Mutating a minibinder against an S1-like RNA binding domain-containing protein

The target is a eutherian S1-like RNA binding domain-containing protein, possibly just one domain of it: CPRGLLRFYDSKLNTVQGVVTRFCDDYGLINELIYFTNDIVTDNVLLNVGQKVTAVVKDDKTSHGLKAIKVDAFVDNRGSRPSISGSKILIGYITSLTKGGGFINKTTYFSLNVVCKAVLGFEPYKGDWVEADYSVKPGTSKLNIISVKPMNCRHVDKVCITSFYERSGVLDDTVFFTLDSLKISDGYIPQKLDVVNVVMVKSIQSWYIWRALSMT

The starting minibinder has 93 residues: DDDDDDDAVDAANAELIRDLQEFYARIQRRLDRVLRSGDVDRDRLRSILGLARFMATIIAEALAQSDNPQLQALARKFQKLARFVERLLRKLQ

Predicted starting complex, target first:
Amino acid sequence: CPRGLLRFYDSKLNTVQGVVTRFCDDYGLINELIYFTNDIVTDNVLLNVGQKVTAVVKDDKTSHGLKAIKVDAFVDNRGSRPSISGSKILIGYITSLTKGGGFINKTTYFSLNVVCKAVLGFEPYKGDWVEADYSVKPGTSKLNIISVKPMNCRHVDKVCITSFYERSGVLDDTVFFTLDSLKISDGYIPQKLDVVNVVMVKSIQSWYIWRALSMT
Amino acid sequence: DDDDDDDAVDAANAELIRDLQEFYARIQRRLDRVLRSGDVDRDRLRSILGLARFMATIIAEALAQSDNPQLQALARKFQKLARFVERLLRKLQ
């Protein structure tokens, strides 16, 4: 089974705050998208799934994924606290999309230009849970959204298509997908009982809470 | 001191809280209808309870990542709902 085909075209180093979504002896994932090996974790601290971290991330144009080259446990300590220089975080979901952006929590506008799409292949869809870095414009009650990323992304291998009709389906009875927003290899036509590797994001889709971004 | 910053964040979070409180109420109403039904279809009941547990768990995980105390309190409310549904599922086995 071929590996995921997510391509990244941003070659710059980026510092990303995220959540460990997988952590085992060999490797970990941040936000289900950013691969790291345990040897680059600062001070070899044991990380837990759900723990917030700061990662320095390098795009490799020859690979299918984003790789962290440094991971720091997110530490709320005295003296060396960088929280003053860091962005504040808004948690929410995308309630609507417009041609050039969208709204988080009905009222908070964001531009598509601040969505981390080159790194993750993430294209926002209504219902997606996101973390948004923001600042507040002085003298206003408006949030200035600086960046938007999916809250939780998971890469899961060997997932079965358990239903498929017309343009929509479900993986393992729990993950919604629609051809309207799904990235698949040219020529592949999803069929019930196919076993695929998926990247998925946390998303409110009727009674489903995950949406597949891609299938391979 | 910068109450403007807190007010803007509080307003954005209030919309999320309101939406999720309505979502919680929708789950509760569906559970109430299913549990009070005279038609005890175990497979259907198990499926509805399973979805409710899964949904409550994932929403709780998302909310727990926020620093906002009201969102954290709502996360615990969804966690309690998930645990309640889990106990019901165990009783059906």

The binder lays two helices across the target's strands and loops. Helix 1 runs from target V136 and L143, over L90, Y93 and W129, to W207. Helix 2 covers target W207, I209, K202, W129 and M151, and the following loop reaches target I91.

All structures and changes in binding described here come from computation, not experiment. Each trial makes one mutation in the parent, the best design so far.

Trial 1. A12→L, in helix 1, ranks far lower than the parent. The alanine rests against target L90, whereas the leucine variant cannot be placed on the target with confidence. There is probably too little room here for a large branched side chain.

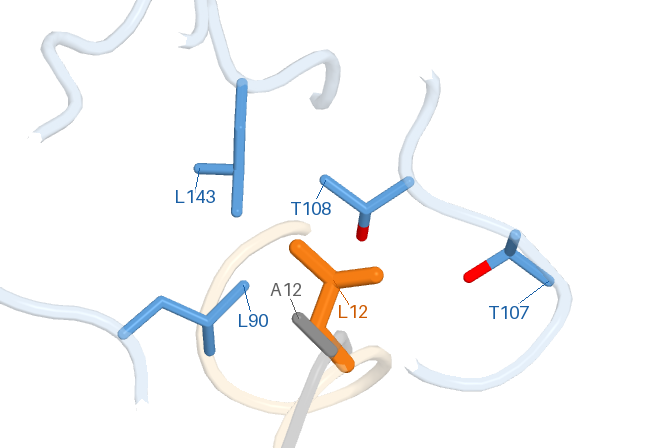
A12→L overlaid on the parent's pose, with the old side chain in gray, the new one in orange, and target L90, T107, T108 and L143 in blue. Here and below, any dashes link polar atoms that lie close in one sampled model; a bond that most other predictions lack is treated as absent in the text.

Trial 2. With S66→M, in the loop after helix 2, the modelled interaction gets much weaker. Serine lies against target I91. Methionine might seem a natural partner for isoleucine, but no reliable pose emerges, suggesting that its length is hard to accommodate.

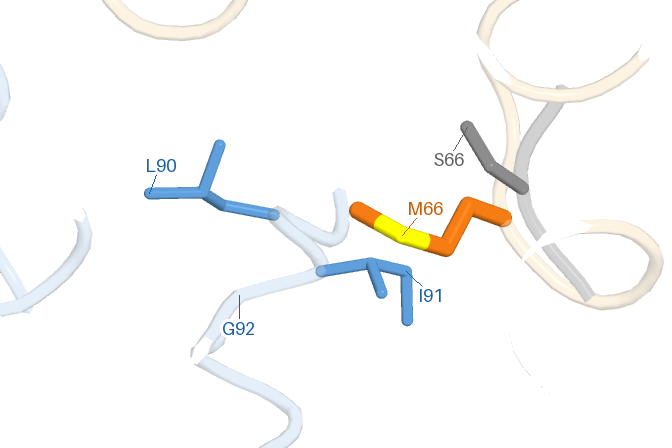
S66→M superimposed on the parent's pose, near target L90, I91 and G92.

Trial 3. D19→E, in helix 1, is computed to be unfavorable. Aspartate forms a hydrogen bond with target Y93 and a salt bridge with target K106; with glutamate, the binder's placement becomes uncertain. Since the charge is unchanged, these polar contacts probably depend on the shorter reach.

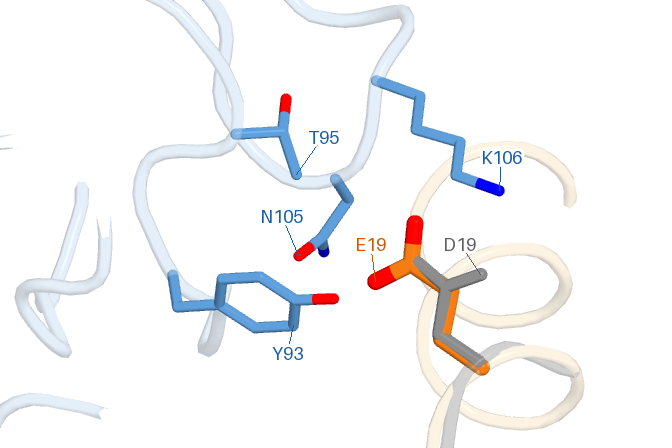
D19→E overlaid on the parent's pose, with target Y93, T95, N105 and K106.

Trial 4. E15→R, one turn earlier, ranks far lower. Glutamate sits against target N105 and T107, while the arginine variant has no dependable pose. A positive charge may be unwelcome so close to target K106.

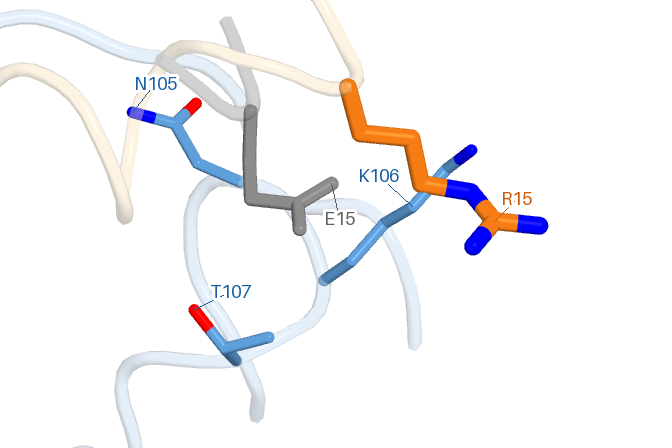
E15→R superimposed on the parent's pose, beside target N105, K106 and T107.

Trial 5. F54→N, in helix 2, makes the modelled interaction much stronger. Both side chains only graze target I209. The binder shifts, bringing its Q65 against target I91, while its L16 leaves target G92 and its L20 leaves target W129. Removing a bulky ring may let the helices settle better, but the contacts do not explain so large a gain. This variant becomes the parent.

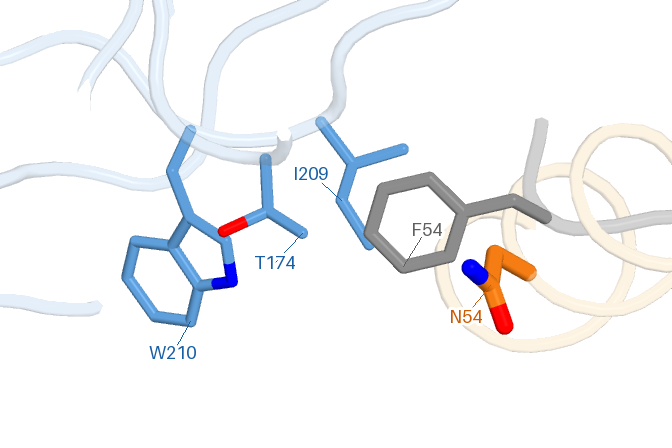
F54→N with target T174, I209 and W210.

Trial 6. S66→W is computed to be strongly unfavorable. In place of serine's contact with target I91, there is no trustworthy pose at all. As with methionine, excess bulk in this loop is a likely cause.

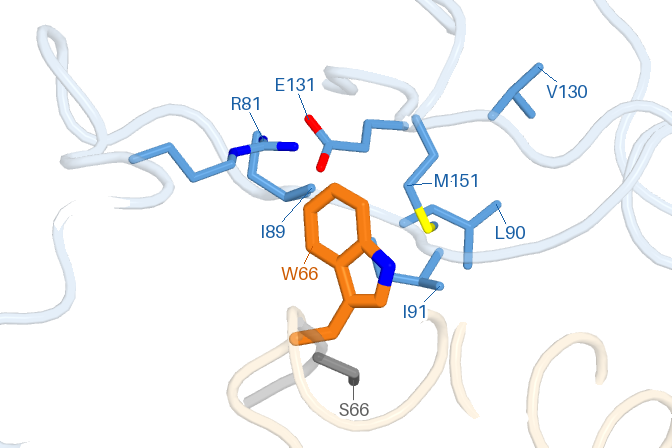
S66→W overlaid on the parent's pose, amid target residues including L90, I91, E131 and M151.

Trial 7. A12→G ranks far below the parent. Glycine makes a backbone hydrogen bond to target T107 but gives up alanine's contact with target L90, and the binder moves, its Q65 trading target I91 for M151. Glycine also tends to destabilize helices. Taken with the leucine result, this suggests a space suited to a methyl group.

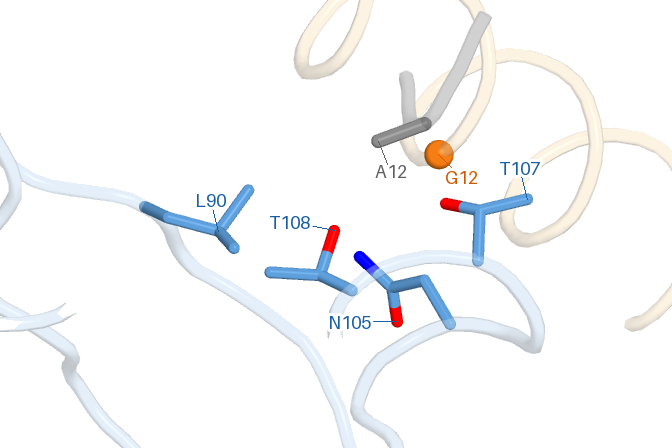
A12→G with target L90, N105, T107 and T108.

Trial 8. D5→S, early in helix 1, leaves the modelled interaction about the same. Serine touches target V136 just as aspartate does, so the charge seems to add little. The parent keeps D5.

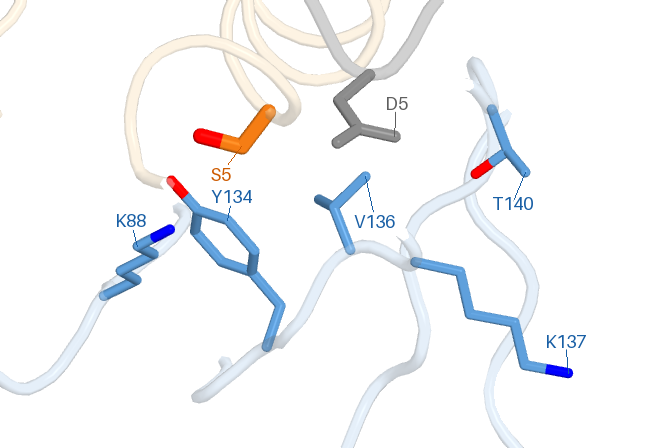
D5→S near target Y134, V136, K137 and T140.

Trial 9. After S66→R, the design ranks lower. Arginine keeps serine's contact with target I91, but the pose changes and binder Q65 loses its own contact there. Binder L16, L20 and F23 gain contacts with target G92, W129 and I204, respectively, so added contacts need not mean a better design. All three replacements tried here are larger than serine, which hints at a size limit.

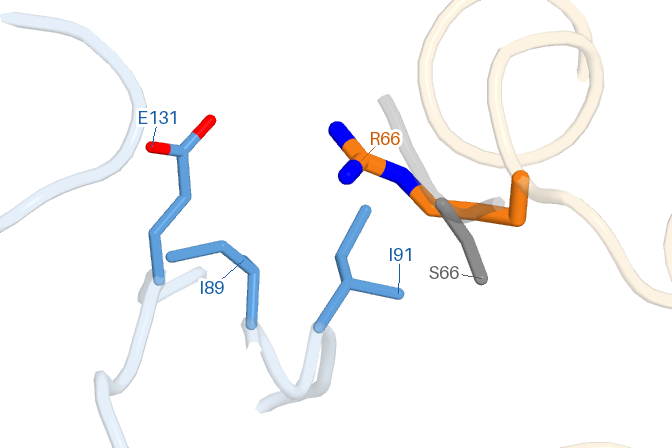
S66→R beside target I89, I91 and E131.

Trial 10. I58→R, in helix 2, greatly weakens the modelled interaction. Isoleucine nestles against target K202 and I209, whereas the arginine variant finds no convincing placement. Putting a positive charge between a lysine and a hydrophobic side chain is probably costly.

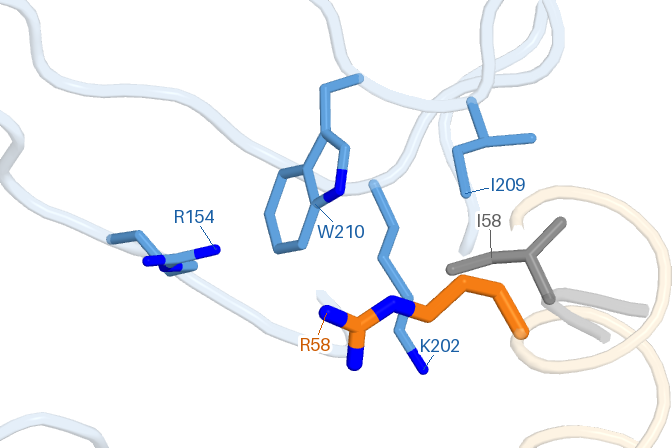
I58→R with target R154, K202, I209 and W210.

Trial 11. D5→A ranks about level with the parent. Alanine preserves the contact with target V136, and a shift brings binder Q65 onto target M151. The position again appears tolerant, and the mutation is not carried forward.

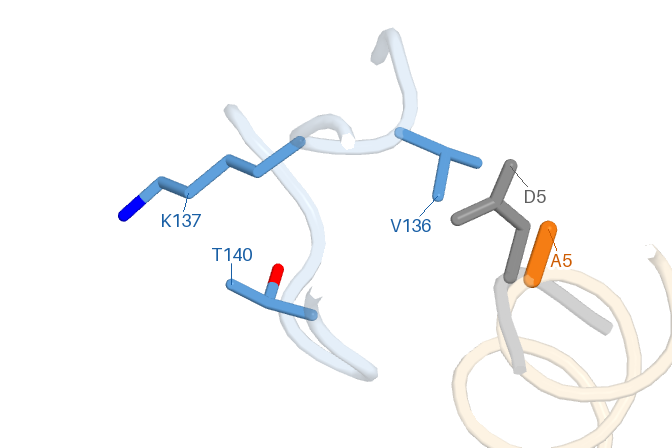
D5→A near target V136, K137 and T140.

Trial 12. I58→M is computed to be favorable. Methionine retains the contacts with target K202 and I209 and also reaches target W129, while the adjusted pose sets binder A8 against target S141. Flexible like arginine but uncharged, it can plausibly extend to the aromatic ring without repelling the lysine. M58 joins N54 in the parent.

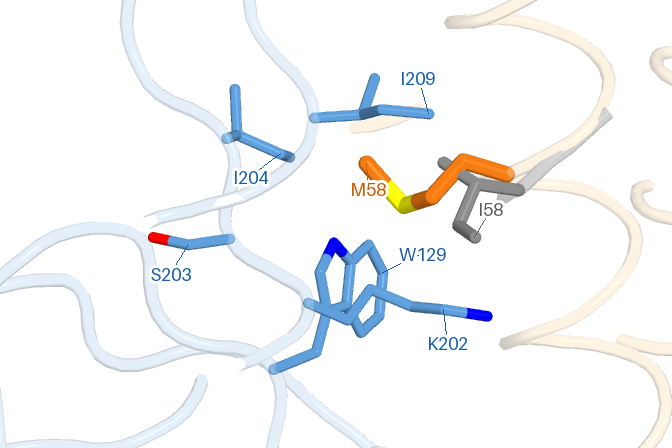
I58→M, with the earlier binder overlaid on the new pose, among target W129, K202, I204 and I209.

Trial 13. The modelled interaction gets weaker with E15→K. Both residues touch target T107, although the pose shifts, so no lost contact accounts for the drop. Lysine and arginine both fare worse than glutamate, consistent with repulsion from target K106.

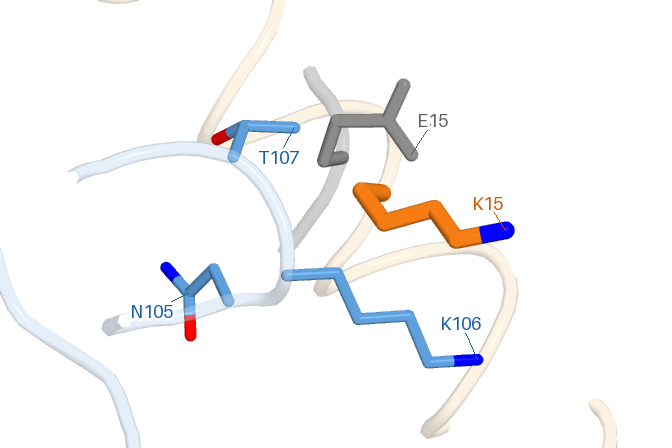
E15→K beside target N105, K106 and T107.

Trial 14. L16→N, in helix 1, ranks far lower. In this parent, leucine fits among target G92, Y93, N105 and W129; asparagine keeps only N105. Binder D19 also loses its hydrogen bond to target Y93, and binder A8 moves from target L143 to V136. A polar amide seems a poor substitute for leucine against two aromatic rings.

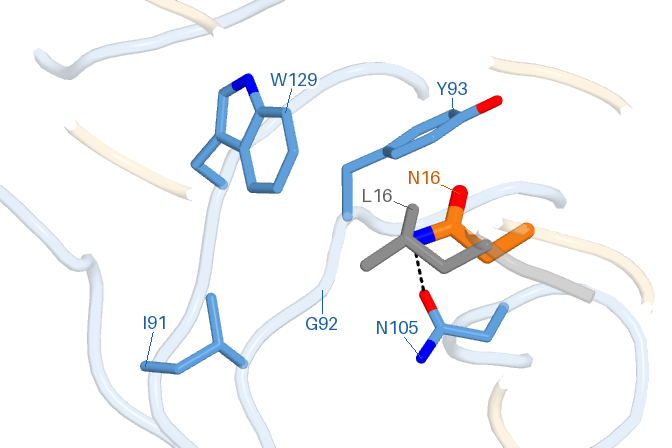
L16→N with target I91, G92, Y93, N105 and W129.

Trial 15. L51→V, in helix 2, is computed to be roughly neutral. Either side chain leans on target W207, so a smaller hydrophobic residue apparently suffices. The parent retains L51.

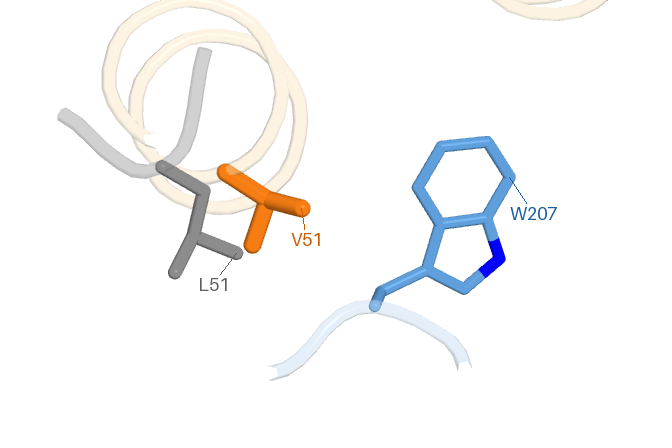
L51→V next to target W207.

Trial 16. A62→I, late in helix 2, ranks higher than the parent. Isoleucine meets the same target residues as alanine, W129 and M151, and probably fills the space beside them more fully. As the binder resettles, its V9 gains contact with target L143 and its F23 with target W207. I62 is carried forward.

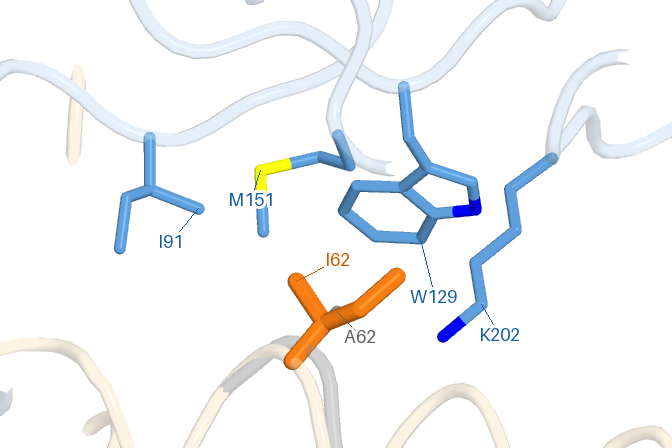
A62→I, with the earlier binder overlaid on the new pose, among target I91, W129, M151 and K202.

Trial 17. Q93→N, at the binder's C-terminus, leaves the ranking essentially unchanged. Neither residue makes lasting contact with the target. Elsewhere, binder E15 picks up target N105 and T107 while binder V9 loses target L143, with no evident net benefit. The parent keeps Q93.

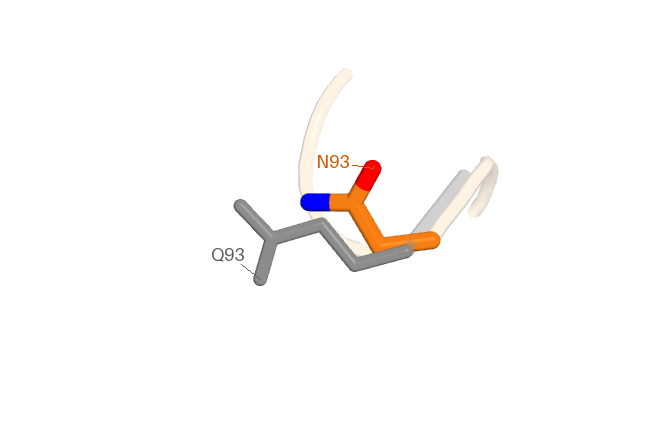
Q93→N, with no target residue near enough to be shown.

The best design combines F54→N, I58→M and A62→I, ranks far higher than the start, and has a confidently predicted interface: DDDDDDDAVDAANAELIRDLQEFYARIQRRLDRVLRSGDVDRDRLRSILGLARNMATMIAEILAQSDNPQLQALARKFQKLARFVERLLRKLQ

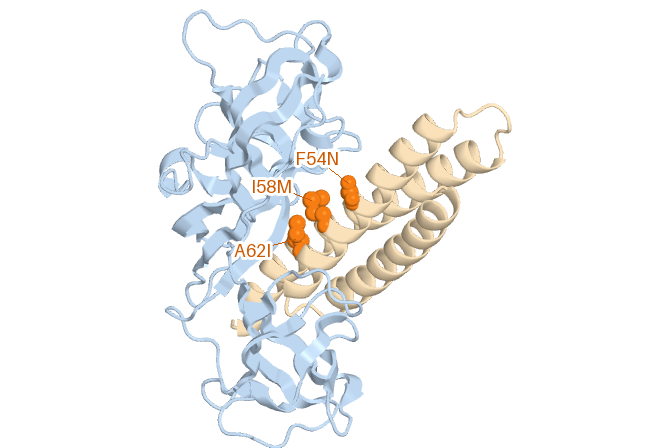
The final complex, with the target in pale blue, the binder in pale orange and the mutated side chains as orange spheres.

For this target, the predictions favor hydrophobic side chains around its W129: leucine at binder position 16, methionine at 58 and isoleucine at 62, with L20 alongside. A second patch forms around target W207, covered by binder F23, I27, R30, L51 and M55. Of these, only position 51 is varied, and valine serves about equally well. At binder position 54, on the fringe of the interface, asparagine is strongly preferred to phenylalanine, for reasons that remain unclear.

Elsewhere on the binder, the predictions favor a close match in size and charge: alanine at 12 against target L90, aspartate at 19 for target Y93 and K106, and the small serine at 66. Binder positions 5 and 93 tolerate the changes tried. The mutations computed to be worth avoiding are positive charge at 15 or 58, a polar residue such as asparagine at 16, a longer acid at 19, leucine or glycine at 12, and bulk at 66.